Biochemist: The target is phosphoenolpyruvate-protein phosphotransferase from Enterobacteriaceae.

Target sequence: MLNQFAPEKEVRPLLALENIFVGEPLNNKEQVIQFLCGNLGVNGRTEHPFELEEDVWQREEIVTTAVGFGVAIPHTKSQWIRHSSISIARLAQPVDWQSEMGDVELVIMLTLGADEGINHVKVFSQLARKLVNKNFRQSLFAASDTDSILALLEAELTF

Starting minibinder sequence: SLDELYEELKKYFDEGDQRITKLVIDLAKKLKLTKEERIEWLKNQFKILLDYFKERPSSNVKITDEEMDKLIEKYIKND

Folding the sequences together gives this model.
């Protein structure tokens, strides 16, 4: 009568130090997205970094993901991500995000799995609302290292 | 050595792919792997990454998986 059996999946946290970068000398939007998607491949969050990157670009081409105040939140729900991930790059210099919202110095990329039961609308909404807060943004821009950025995000976001 | 492998691989890759390659090399340095485990780990990583590098329309990457495996063995075994 009962015998619902499914293989267990390895669970990894949305936030992890290996996905956070400070002072990266990335010069344009393409380099940023490529670097972050490639990193997810290096760390085993995807086995298909090219297809994942294509999903990120498909979303970028609909409407800008720049949210103002030097911040962009590229994001996608993708079948190609094995472990939902938040990737952060605080850039060494402002980068043109190809939008009317101004240049970007902080990129927070959301790549969420299609099958994980994570409500990506809730994750994006929570992050976007928190990033409107000036004190939170100033803390992220002032953080001296990746551990500090991780701690700030973990303290303020509940997933 | 891992540094020598990186310098050789740069010859095959554009700036963006070099950055991702550097991430692999840096991770390999942090992992506490035996020499043979490091060789196998690197081969597995580059199997995925070479496909990624080659799939972009602008790619000029010409190194095969077999050539990559030989370079990894050359620079890691002889270190």
């Amino acid at each position: 009568m009962l015998n619902q059996f499914a293989p267990e999946k390895e669970v990894r946290p949305l936030l992890a130090l290996e996905n956070i970068f400070v002072g990266e000398p990335l010069n344009n939007k393409e380099q940023v997205i490529q670097f972050l998607c490639g990193n997810l491949g290096v760390n085993g969050r995807t086995e298909h970094p090219f297809e994942l990157e294509e999903d990120v670009w498909q979303r970028e081409e609909i409407v800008t993901t720049a949210v103002g105040f030097g911040v962009a939140i590229p994001h996608t729900k993708s079948q190609w991500i094995r472990h939902s991930s938040i990737s952060i790059a605080r850039l060494a210099q402002p980068v043109d995000w190809q939008s009317e919202m101004g240049d970007v110095e902080l990129v927070i990329m959301l790549t969420l799995g299609a099958d994980e039961g994570i409500n990506h609308v809730k994750v994006f909404s929570q992050l976007a609302r928190k990033l409107v807060n000036k004190n939170f943004r100033q803390s992220l821009f002032a953080a001296s290292d990746t551990d500090s950025i991780l701690a700030l995000l973990e303290a303020e976001l509940t997933f | 050595s891992l540094d020598e492998l990186y310098e050789e691989l740069k010859k095959y890759f554009d700036e963006g792919d070099q950055r991702i390659t550097k991430l692999v090399i840096d991770l390999a340095k942090k992992l506490k792997l035996t020499k043979e485990e490091r060789i196998e780990w690197l081969k597995n990583q580059f199997k995925i990454l070479l496909d990624y590098f080659k799939e972009r329309p602008s790619s000029n990457v010409k190194i095969t998986d077999e050539e990559m495996d030989k370079l990894i063995e050359k620079y890691i075994k002889n270190d």

Structural biologist: Every structure and outcome here is a computed prediction, not a laboratory measurement.

Biochemist: Compare the L27F mutant with the parent sequence, our starting binder. Which binds more tightly?

Structural biologist: The parent is predicted to, by far. Leu27, on binder helix 2, only grazes the target's Val42 and Asn43. With phenylalanine there, no reliable binding pose emerges, so a rigid aromatic ring may fit poorly at this partly polar spot.

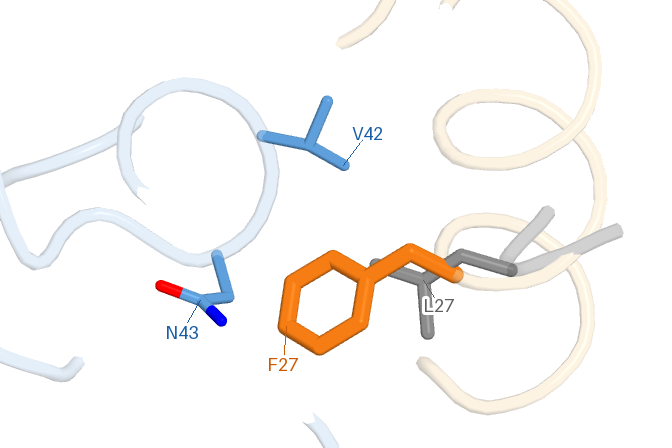
L27F near target Val42 and Asn43, with the old side chain gray, the new one orange and target residues blue. Throughout, dashed lines are the polar contacts of just the one model drawn; some don't hold up in repeat predictions, and the text doesn't count them.

Biochemist: Does I20E compromise recognition of the target?

Structural biologist: Yes, predicted recognition suffers severely. Binder Ile20, on helix 2, rests against target Gly38, and the mutant has no convincing placement. Glycine leaves the target's helix backbone exposed, and covering it with a carboxylate is probably costly.

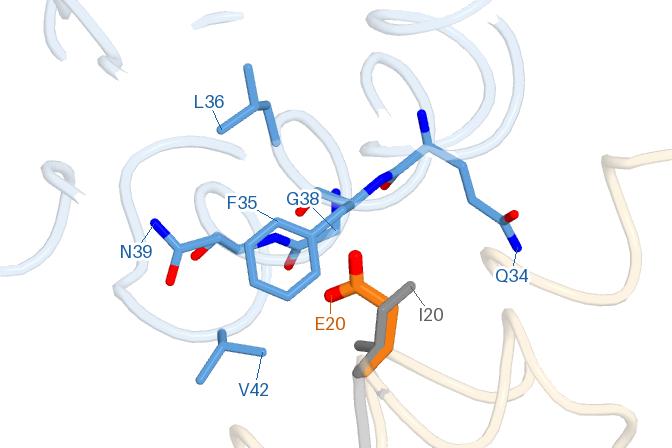
I20E overlaid on the parent's pose, near target Gln34, Phe35 and Gly38.

Biochemist: True or false: the R56E mutant and the parent bind about equally?

Structural biologist: False; the mutant is predicted to bind far worse. Arg56, in a binder loop, lies against target Gln34, and reversing its charge leaves the docking uncertain. Repulsion from nearby target Glu53 could contribute.

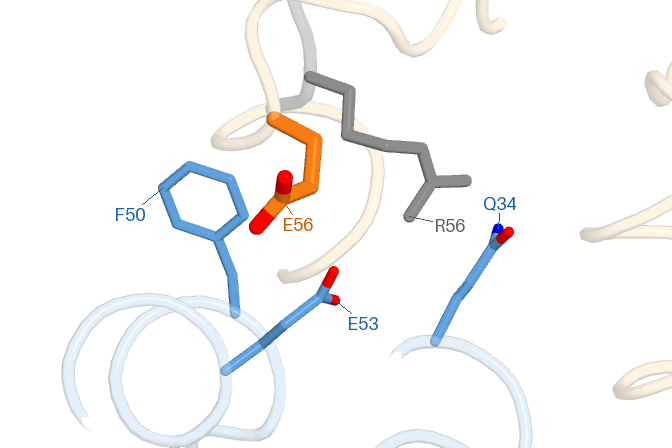
R56E overlaid on the parent's pose, near target Gln34, Phe50 and Glu53.

Biochemist: Is binding up, down or flat after V24I?

Structural biologist: Sharply down, in the prediction. Val24 on binder helix 2 touches target Val42. Isoleucine is only a methylene larger, yet no dependable complex results. Space may be tight, though the contacts alone don't explain so large a loss.

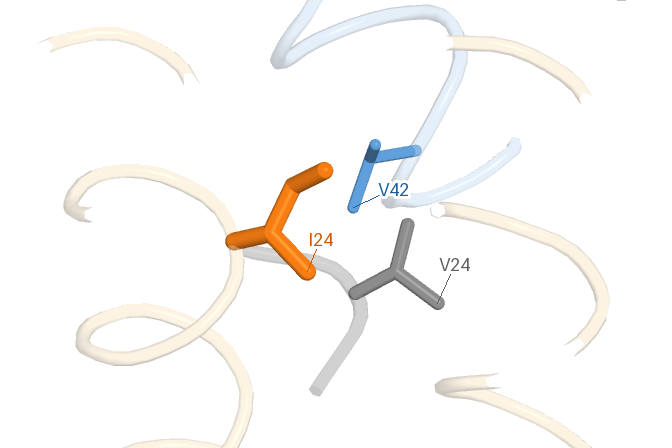
V24I beside target Val42.

Biochemist: Is the Y52L mutant predicted to be the better binder?

Structural biologist: No, it is predicted to be far worse. Tyr52 on binder helix 3 lies against the target's Gly38, Pro49 and Phe50, and hydrogen bonds to its Glu53 and Gln34 backbone. Leucine has neither the ring nor the hydroxyl, which plausibly explains why the mutant finds no clear pose.

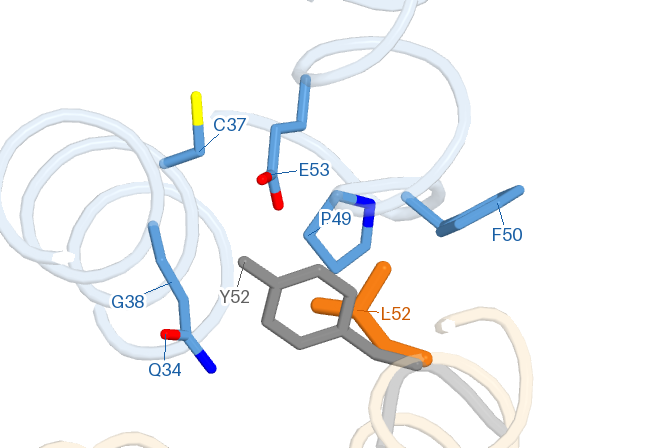
Y52L overlaid on the parent's pose, among target Gln34, Gly38, Pro49, Phe50 and Glu53.

Biochemist: How does I20S look for binding?

Structural biologist: Poor; predicted binding deteriorates greatly, and the binder's placement becomes unreliable. Serine is small and polar, so it probably cannot cover target Gly38 as isoleucine does. Together with the glutamate result, that suggests this position needs a nonpolar surface.

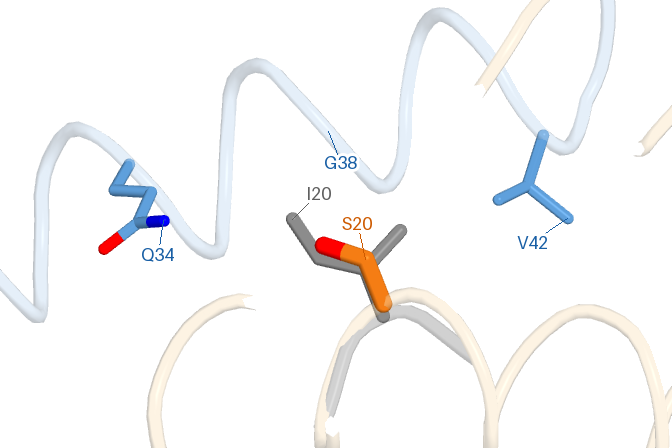
I20S overlaid on the parent's pose, near target Gln34, Gly38 and Val42.

Biochemist: Which binds more tightly, the R19W mutant or the parent?

Structural biologist: The parent, by a wide predicted margin. Arg19 on binder helix 2 stretches along target Leu26 and Phe35. Tryptophan yields no trustworthy pose, perhaps because its broad ring cannot follow the path of a flexible arginine.

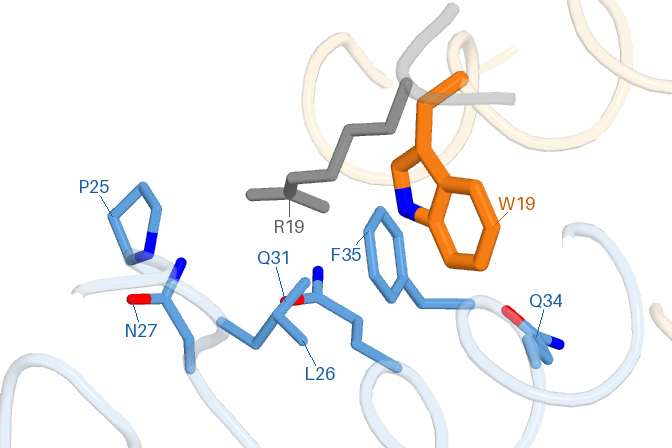
R19W near target Pro25, Leu26 and Phe35.

Biochemist: Does E15M compromise recognition?

Structural biologist: Yes, badly, according to the prediction. Glu15 on binder helix 2 only brushes target Gln31, yet with methionine the complex is poorly defined. That faint contact doesn't account for the result.

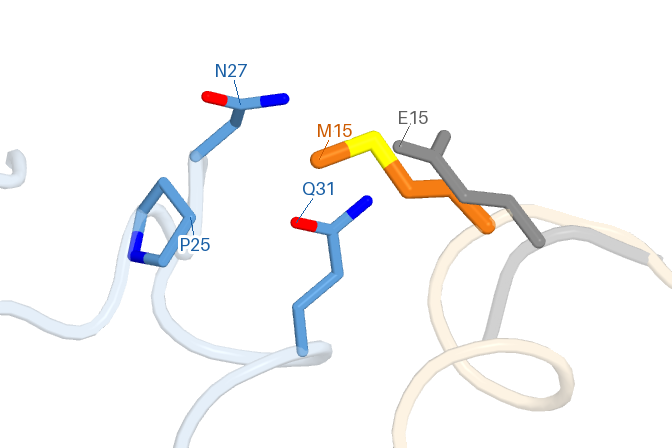
E15M near target Pro25, Asn27 and Gln31.

Biochemist: Suppose I claim that Q45Y leaves binding about the same. True or false?

Structural biologist: False; computed binding is far worse. Gln45 on binder helix 3 hydrogen bonds to the backbone of target Val42, while the mutant cannot be placed with confidence. Tyrosine is probably too long and rigid to stand in for that amide.

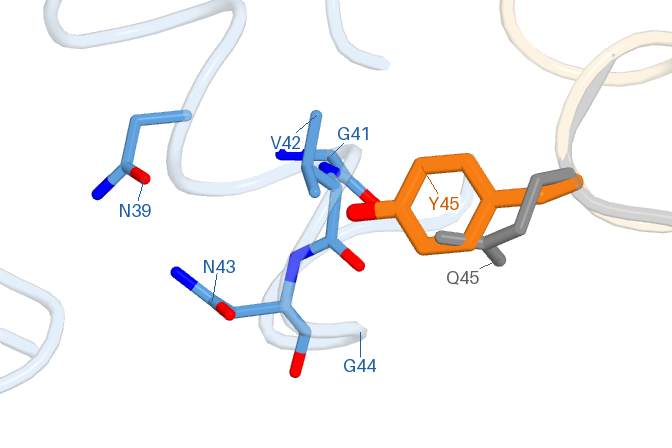
Q45Y overlaid on the parent's pose, near target Gly41, Val42 and Asn43.

Biochemist: Up, down or flat after R19I?

Structural biologist: Predicted binding goes far down. The arginine's packing against target Leu26 and Phe35 gives way to an uncertain pose. Isoleucine is short and branched near the backbone, so it may lack the reach, however well its chemistry matches those neighbours.

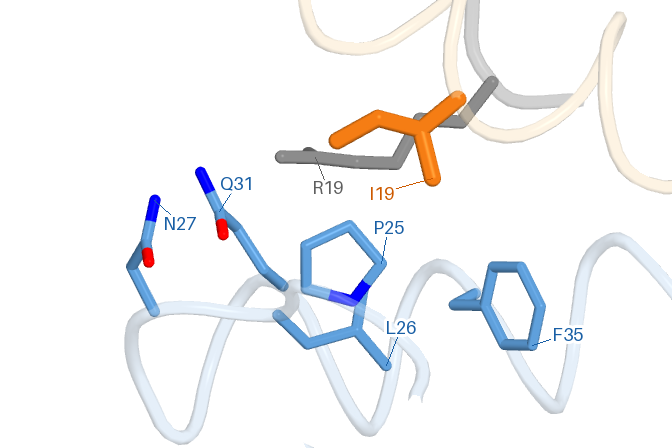
R19I near target Pro25, Leu26 and Phe35.

Biochemist: Is the R56T mutant expected to bind better than the parent?

Structural biologist: No, it is expected to bind much worse, with no settled docking arrangement. Threonine lacks the positive charge and is probably too short to lean on target Gln34 as arginine does.

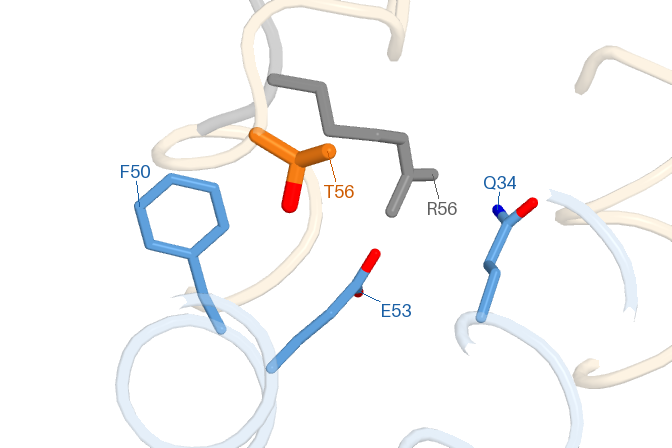
R56T overlaid on the parent's pose, near target Gln34, Phe50 and Glu53.

Biochemist: How does L27K look for binding?

Structural biologist: Promising: predicted binding improves greatly. Where leucine merely skims target Val42 and Asn43, lysine forms a salt bridge with target Glu18 and a hydrogen bond to Asn43. Binder Ile20 also gains contact with target Gln34. A flexible chain with a charged tip apparently satisfies polar partners that neither leucine nor phenylalanine can. This mutant becomes the parent sequence.

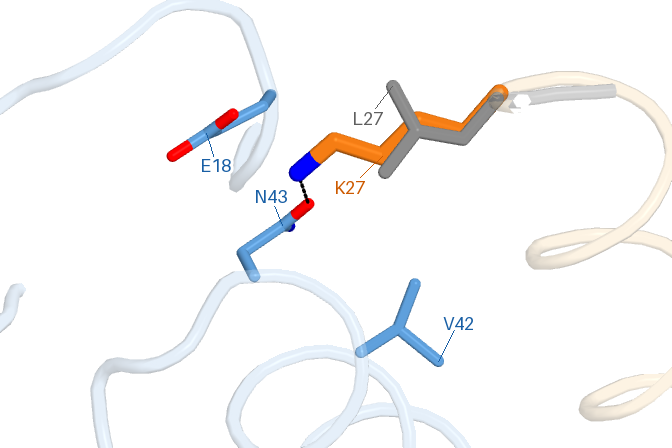
L27K near target Glu18, Val42 and Asn43.

Biochemist: Add R56P to that new parent sequence. Which of the two binds more tightly?

Structural biologist: The parent is predicted to bind far more tightly. Unlike arginine against target Gln34, proline keeps no consistent contact with the target, and it may also distort the loop. A like-charge approach between binder Glu55 and target Glu51 disappears, but evidently that doesn't compensate.

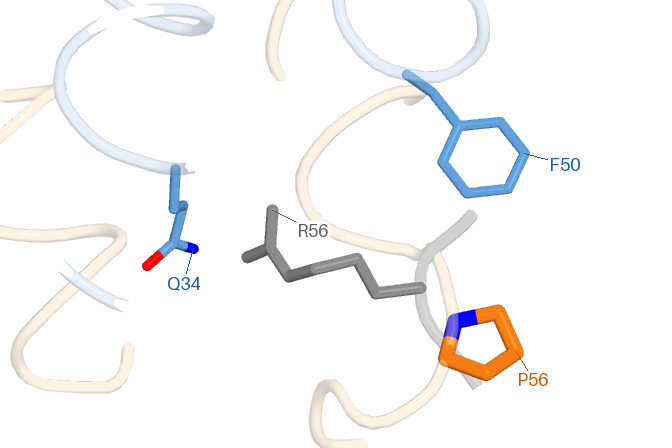
R56P near target Gln34 and Phe50.

Biochemist: Does R19L compromise recognition?

Structural biologist: Yes, modelled recognition weakens. In this parent, binder Arg19 hydrogen bonds to the backbone of target Pro25 besides touching Leu26 and Phe35. Leucine contacts Pro25 and Phe35 but loses Leu26 and the hydrogen bond. Binder Ile20 gains contact with target Phe35, while binder Lys27 loses its salt bridge to target Glu18. As with tryptophan and isoleucine, hydrophobic bulk seems a poor replacement for a long chain with a polar tip.

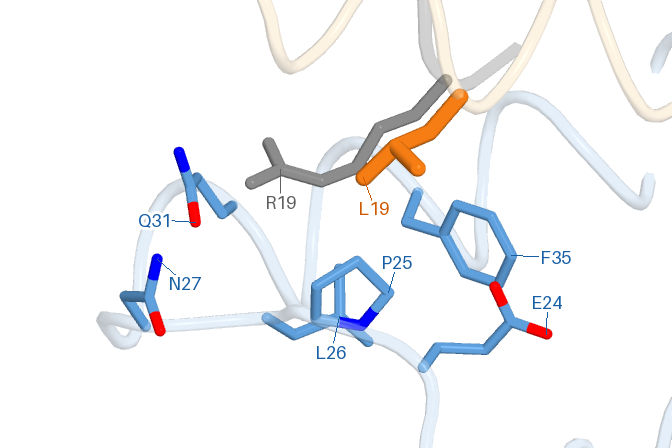
R19L near target Pro25, Leu26 and Phe35.

Biochemist: True or false: the R56M mutant binds about as well as the parent?

Structural biologist: False; it is predicted to bind far worse. Methionine still lies against target Gln34, and binder Glu55 no longer sits close to target Glu51, so the contacts don't explain the drop. My inference is that arginine's charged, polar end matters beyond its packing.

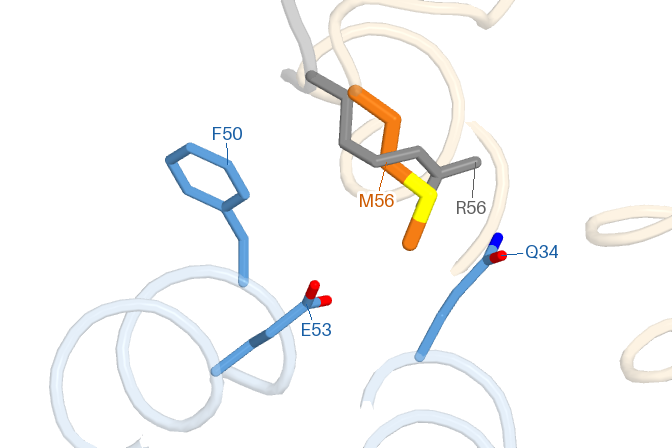
R56M near target Gln34, Phe50 and Glu53.

Biochemist: And after R56Q, is binding up, down or flat?

Structural biologist: Down, as modelled. Glutamine makes only glancing contact with target Gln34, and the like-charge pairing of binder Glu55 with target Glu51 again goes. The loss is milder than with proline or methionine, so a fairly long polar side chain may partly substitute for arginine.

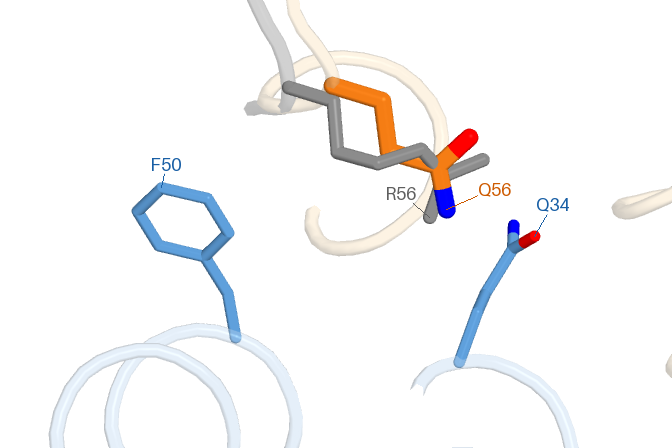
R56Q near target Gln34 and Phe50.

Biochemist: Is the L49Q mutant predicted to be the better binder?

Structural biologist: Yes, it is predicted to be better. In the parent, Leu49 on binder helix 3 hardly reaches target Gly38 and Val42, whereas glutamine hydrogen bonds to the Gly38 backbone. An amide probably suits the main chain that glycine leaves accessible.

The surroundings shift too, and may contribute. Binder Lys27 gains contact with target Val42 as binder Val24 loses it, binder Gln45 hydrogen bonds to the backbone of target Gly41, and binder Tyr52 settles against target Gln34. Binder Glu55 is also no longer close to target Glu51. This substitution is kept.

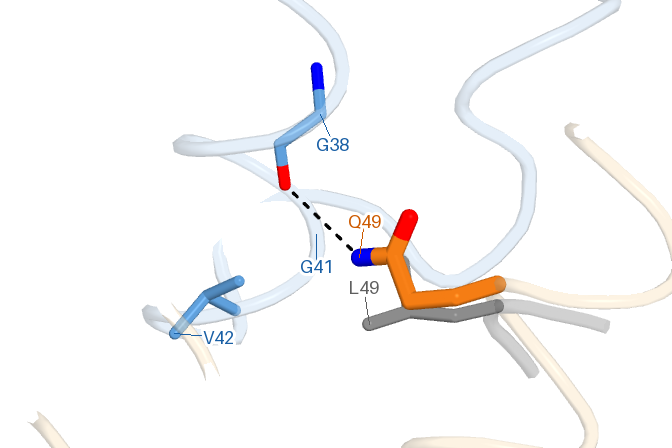
L49Q near target Gly38, Gly41 and Val42.

Biochemist: Which sequence is best overall?

Structural biologist: The one carrying L27K and L49Q. It is predicted to bind far better than the start, with a confidently modelled interface.

Final sequence: SLDELYEELKKYFDEGDQRITKLVIDKAKKLKLTKEERIEWLKNQFKIQLDYFKERPSSNVKITDEEMDKLIEKYIKND

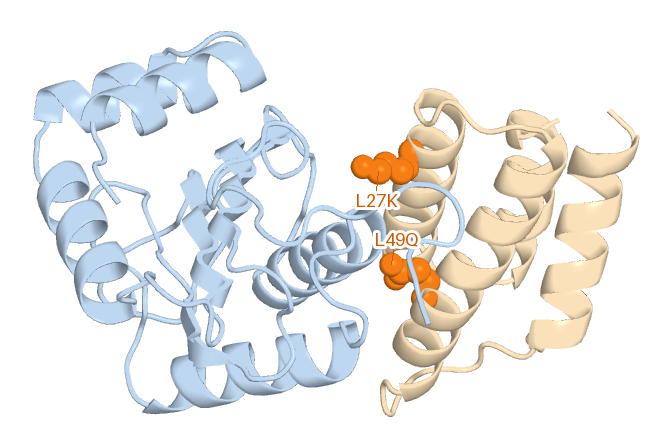
The final complex, with the target pale blue, the binder pale orange and the L27K and L49Q side chains as orange spheres.

Biochemist: So what does this target want from a binder?

Structural biologist: The predictions favor a nonpolar centre surrounded by side chains that can both pack and hydrogen bond. On binder helix 2, Ile20 covers target Gln34 and Gly38, and Leu23, which is never varied, meets target Phe21, Phe35 and Asn39. Long, basic residues flank them: Arg19 for the target's Pro25 backbone, Leu26 and Phe35, and Lys27 for its Glu18 and Asn43. Binder Asp17, also never varied, hydrogen bonds to target Gln34.

On binder helix 3, they favor glutamines at 45 and 49, bonding to the backbone at target Gly41 and Gly38, and tyrosine at 52, which packs broadly and bonds to target Gln34 and Glu53. In the binder's loop, arginine at 56 outranks every replacement tried.

They disfavor polar residues at binder position 20, hydrophobic replacements at 19, aromatic rings at 27 or 45, and trading Tyr52 for leucine. Even the mild-looking V24I and E15M are predicted to cost the starting binder dearly, so a light contact is no guarantee that a position is free to change.